The target is a bacterial DUF362 domain-containing protein, possibly a single domain of it. Its site combines a largely hydrophobic helical surface with the N-terminal segment and nearby loops.

Target sequence: MQTIPIALAEPDMILGRDVKRTDNPQGPPICGKGAVLTETLIERLRTLGIKSITVEGHPVAIDGEKTLDDLLVDLDHRFSKVDTLPLMAKLKEMHRAIIVRSMQGGS

Starting minibinder, 73 residues: DNFEMYLFQKGNILRVTLMGKEGQSVEKVADKIAEDIRKYGLYDVIEQSEPFKVKNSDGTESTVQILTLRRIN

The binder's first strand lies between the target's N-terminal residues Q2 to L8 and the target helix bearing L91, M94 and H95. The binder's helix and the following loop cover target R78, F79, V82, L87 and M88. All structures and binding effects described here are computed, not measured. Each design is made from, and compared with, the best so far, called the working design.

The first design is L7V+V16W. Binder L7 lies against target L91, M94, H95 and I98 and makes a backbone hydrogen bond to Q2, while binder V16 only grazes target L91. The pair is predicted to be very harmful. No reliable pose emerges, so contacts cannot explain the result, though a shortened central side chain and a bulky tryptophan may both fit poorly.

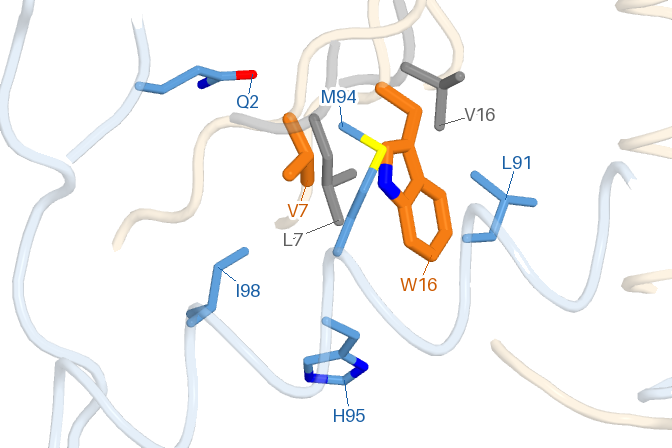
L7V+V16W near target Q2, L91, M94, H95 and I98, with old side chains gray, new ones orange and target residues blue. Each close-up shows one of several predicted models, with close polar atoms joined by dashes; the description keeps to bonds found in a majority of the models.

D36L+S57A changes a helix aspartate resting on target M88 and a loop serine touching target K51. The predicted gain is large, and this becomes the working design. Both new residues keep those partners, and binder G11 gains backbone hydrogen bonds with target P59 and A61. Leucine probably suits methionine better than a carboxylate, which is costly to shield from water, but neither mutation is tested alone.

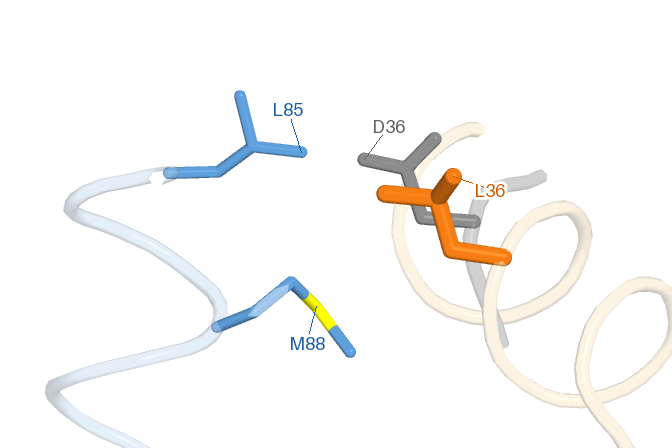
D36L beside target L85 and M88.

In M5L+Y43W, the original methionine touches target L87, K90, L91 and M94, and the tyrosine sits against target F79 and H95, hydrogen bonding to the histidine. The design scores far below the working design. Leucine no longer reaches target L87, tryptophan loses the hydrogen bond, and binder G11 lets go of the target loop. Methionine's reach and tyrosine's hydroxyl may both matter.

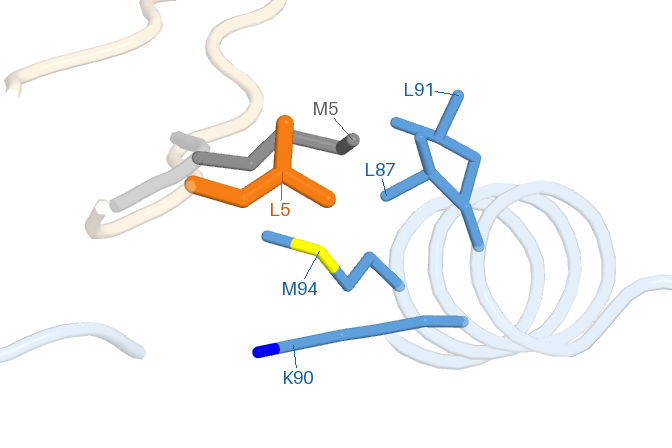
M5L with target L87, K90, L91 and M94.

F3I+M5F alters the same methionine and a phenylalanine that leans on target L87. The calculation strongly disfavors it. Binder I3 has no lasting contact, and F5 retains only target K90 and M94. The likely cost is that these positions stop covering target L87 and L91, even though both remain hydrophobic.

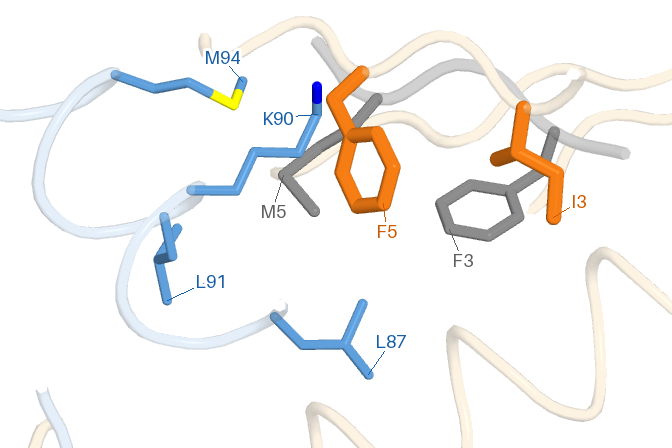
F3I+M5F with target L87, K90, L91 and M94.

Y6S+L42Y replaces a ring spanning target Q2, I4, P5 and L8, and a leucine lying against target R78, F79 and V82. It is predicted to destabilize the complex greatly. The pose shifts: serine merely brushes target M94, and the new tyrosine turns to target H77 and R78. Binder L7 and F8 also lose contacts, suggesting that the hold on the target's N-terminal segment gives way.

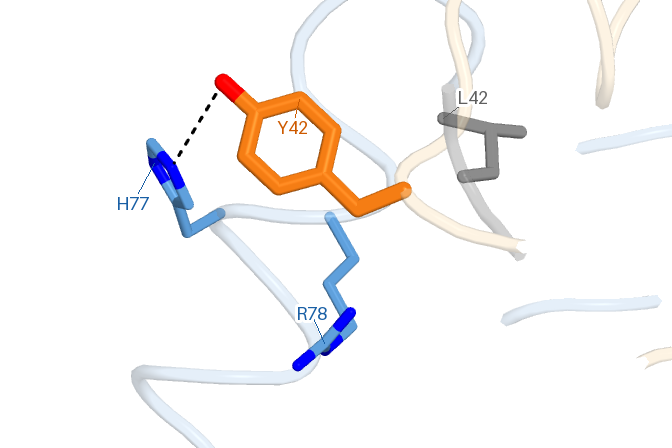
L42Y near target H77 and R78, with the old binder overlaid on the new pose.

Y6F+Y43F removes the hydroxyls from the tyrosine on the target's N-terminal segment and the one bonded to target H95. The result is a predicted loss. Binder F6 keeps the same partners, whereas F43 leaves target H95 and lies against R78 and F79. The contacts point to position 43 as the likelier cause.

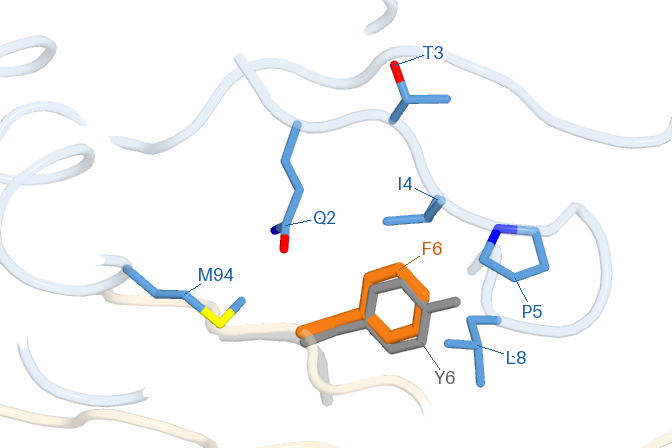
Y6F among target Q2, T3, I4, P5, L8 and M94.

I33E+A57Q changes a helix isoleucine on target L87 and M88 and the alanine beside target K51. This is predicted to be strongly harmful. Glutamine adds hydrogen bonds to the backbone of target R46 and I50, but binder Q9 and G11 lose theirs. Glutamate stays against the same nonpolar pair, where burying its charge plausibly outweighs the added contacts.

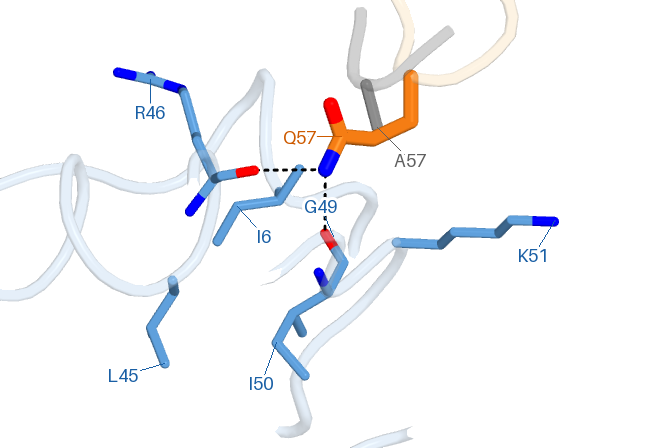
A57Q near target I6, R46, I50 and K51.

In F8V+L36Q, the phenylalanine being replaced covers target I4 and M13, and the leucine touches target M88. The design scores below the working design. Valine only skims target V55, and binder L7 loses its backbone bond to target Q2. Glutamine contacts target L85 and M88. Less hydrophobic burial at either position could account for the loss.

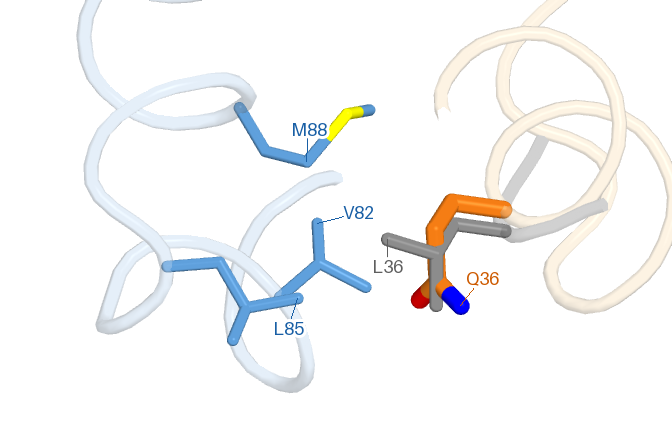
L36Q with target V82, L85 and M88.

F3Y+L42I modifies the ring on target L87 and the leucine on target R78, F79 and V82. It is predicted to stabilize the complex, and both mutations join the working design. Tyrosine stays on target L87, and isoleucine keeps R78 and F79. Binder L36 now reaches target V82, binder K32 meets target L87, and binder I72 settles against target R78. The gain may come from this neighboring packing and cannot be assigned to either mutation.

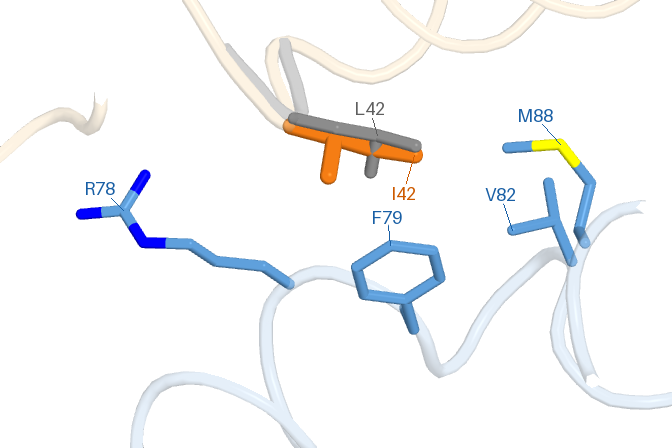
L42I with target R78, F79, V82 and M88.

Y43F+I66K removes the hydroxyl bonded to target H95 and charges a strand position that has no regular target partner. The calculation disfavors the pair. Phenylalanine keeps its packing without the hydrogen bond. Lysine forms a salt bridge with target E10, but binder R15 loses its own, so the new bridge probably just replaces the old.

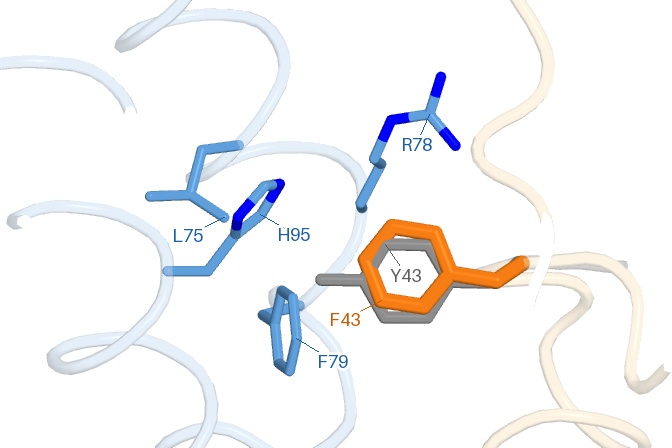
Y43F with target L75, R78, F79 and H95.

I37V+Y43F pairs the same change at target H95 with trimming a helix isoleucine in faint contact with target M88 and L91. It is predicted to be harmful. Valine brushes only target M88, and binder I33 slips off that residue. Nothing appears to repay the missing hydrogen bond.

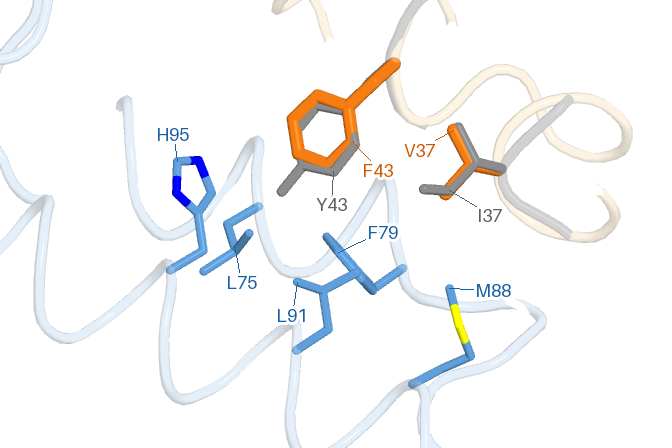
I37V+Y43F with target L75, F79, M88, L91 and H95.

K32E+Y43F reverses the charge of a lysine lying on target L87 and again alters the tyrosine at target F79 and H95. This brings a predicted loss. Glutamate remains on target L87, but binder Y3 leaves it, and phenylalanine holds only target F79. Looser contact at both patches is a plausible cause.

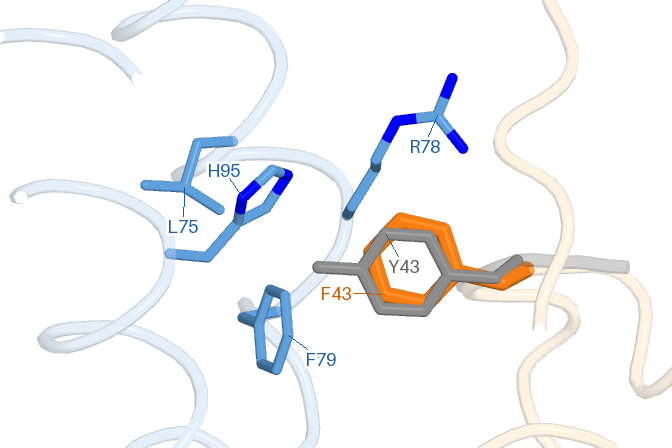
Y43F beside target L75, R78, F79 and H95.

In Y43F+R71I, the original residues both make hydrogen bonds, tyrosine to target H95 and arginine to the backbone of target A61. The pair is predicted to be harmless, scoring about level with the working design, which is kept. Both new side chains rest against target H95. That nonpolar packing, or the removal of a positive charge near target R78, may offset the lost bonds.

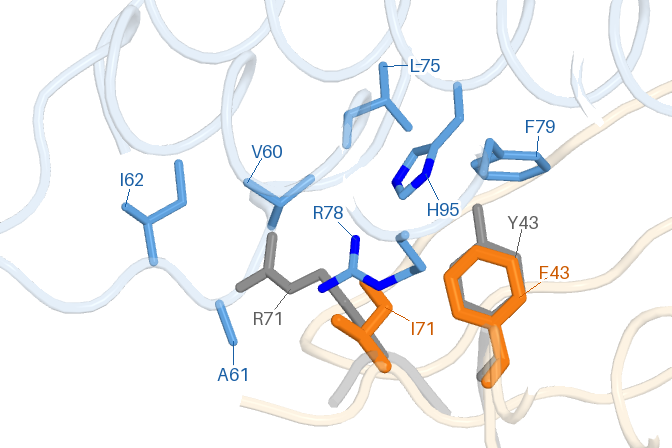
Y43F+R71I near target A61, R78, F79 and H95.

Y43F+K55E changes the tyrosine on target H95 and a lysine at the fringe of target A7 and R46. It scores below the working design. Binder E55 gains a backbone hydrogen bond to target R46, but target H95 loses its bonds to binder positions 9 and 43, and binder G11 detaches from the target loop. These losses probably exceed the gain.

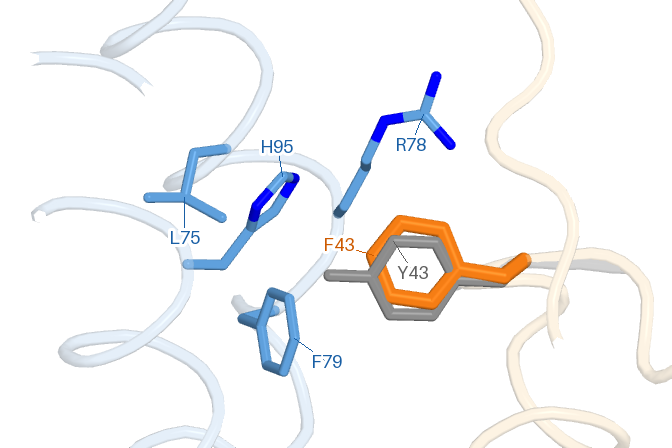
Y43F near target L75, R78, F79 and H95.

Y43F+E47K combines the change at target H95 with a charge reversal at a glutamate that makes no persistent target contact. It is predicted to destabilize the complex. Lysine also finds no partner, phenylalanine packs without the hydrogen bond, and binder R71 comes near the like-charged target R78. This is the clearest sign that the hydroxyl matters, although a longer-range charge effect remains possible.

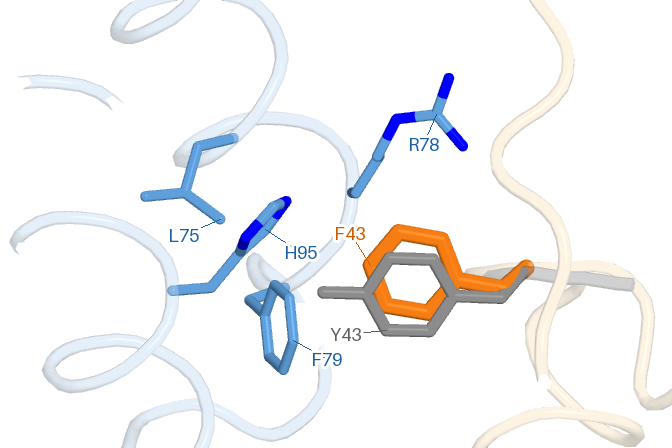
Y43F among target L75, R78, F79 and H95.

I66K+R71I replaces an isoleucine with no regular target partner and the arginine bonded to target A61. The calculation is about neutral, and the working design stands. Lysine pairs with target E10 and the new isoleucine meets target H95, while the bonds from binder G11 and R71 to the target loop disappear. Gains and losses seem to cancel.

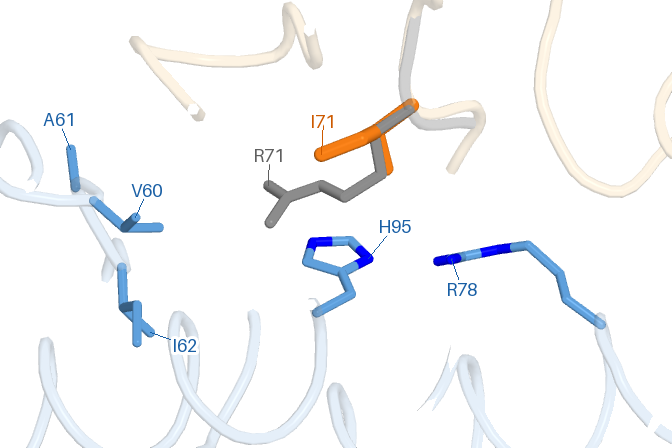
R71I with target V60, A61, I62, R78 and H95.

K10Y+R15K changes a lysine against target H58 and the arginine that forms a salt bridge with target E10. The design is disfavored by the calculation. Tyrosine stays on target H58, but binder K15 loses the bridge, and binder G11 and R71 lose their bonds to the target loop. Lysine may lack arginine's reach, and the ring may disturb the adjacent turn.

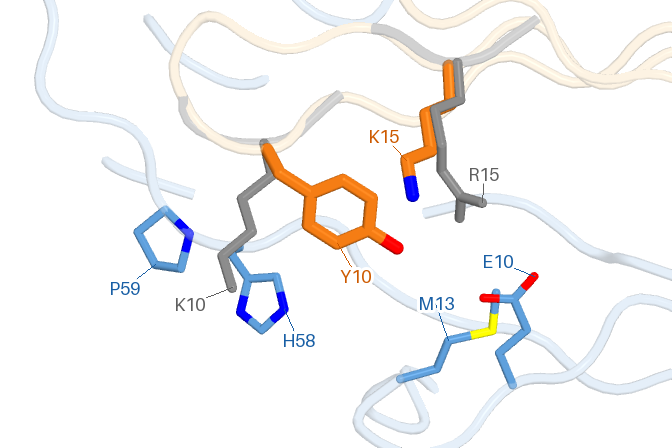
K10Y+R15K with target E10, M13, H58 and P59.

The best design overall carries F3Y+D36L+L42I+S57A. It scores far above the start in the calculation, and its interface is confidently predicted.

Final sequence: DNYEMYLFQKGNILRVTLMGKEGQSVEKVADKIAELIRKYGIYDVIEQSEPFKVKNADGTESTVQILTLRRIN

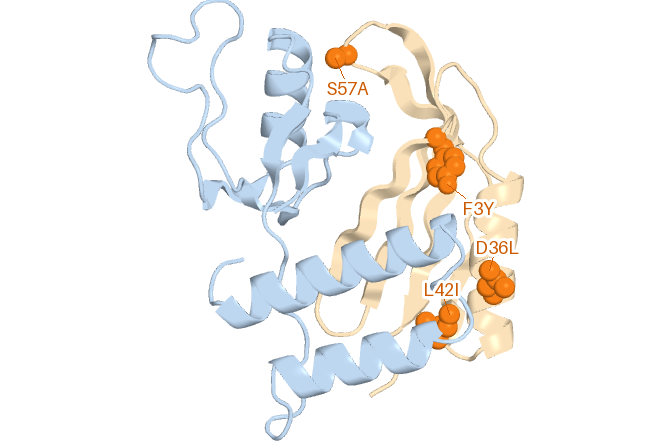
The final complex, with the target pale blue, the binder pale orange and the mutated side chains as orange spheres.

The predictions favor a binder whose first strand carries substantial hydrophobic side chains: an aromatic at position 3 for target L87, M5 and L7 for the helix around target L91 and M94, and rings at positions 6 and 8 for the target's N-terminal segment. Binder I33, L36 and I42 supply aliphatic cover for target F79, V82, L87 and M88, and alanine is enough at binder position 57. Because mutations come in pairs, these individual preferences are inferences.

The favored polar contacts join binder Y43 and Q9 to target H95, binder R15 to target E10, and the binder G11 backbone to target P59 and A61. The predictions argue against shrinking the strand's hydrophobic residues, placing charged or polar groups against target M88, and removing the binder Y43 hydroxyl without compensation. New polar contacts at the rim bring no predicted gain when existing ones are given up.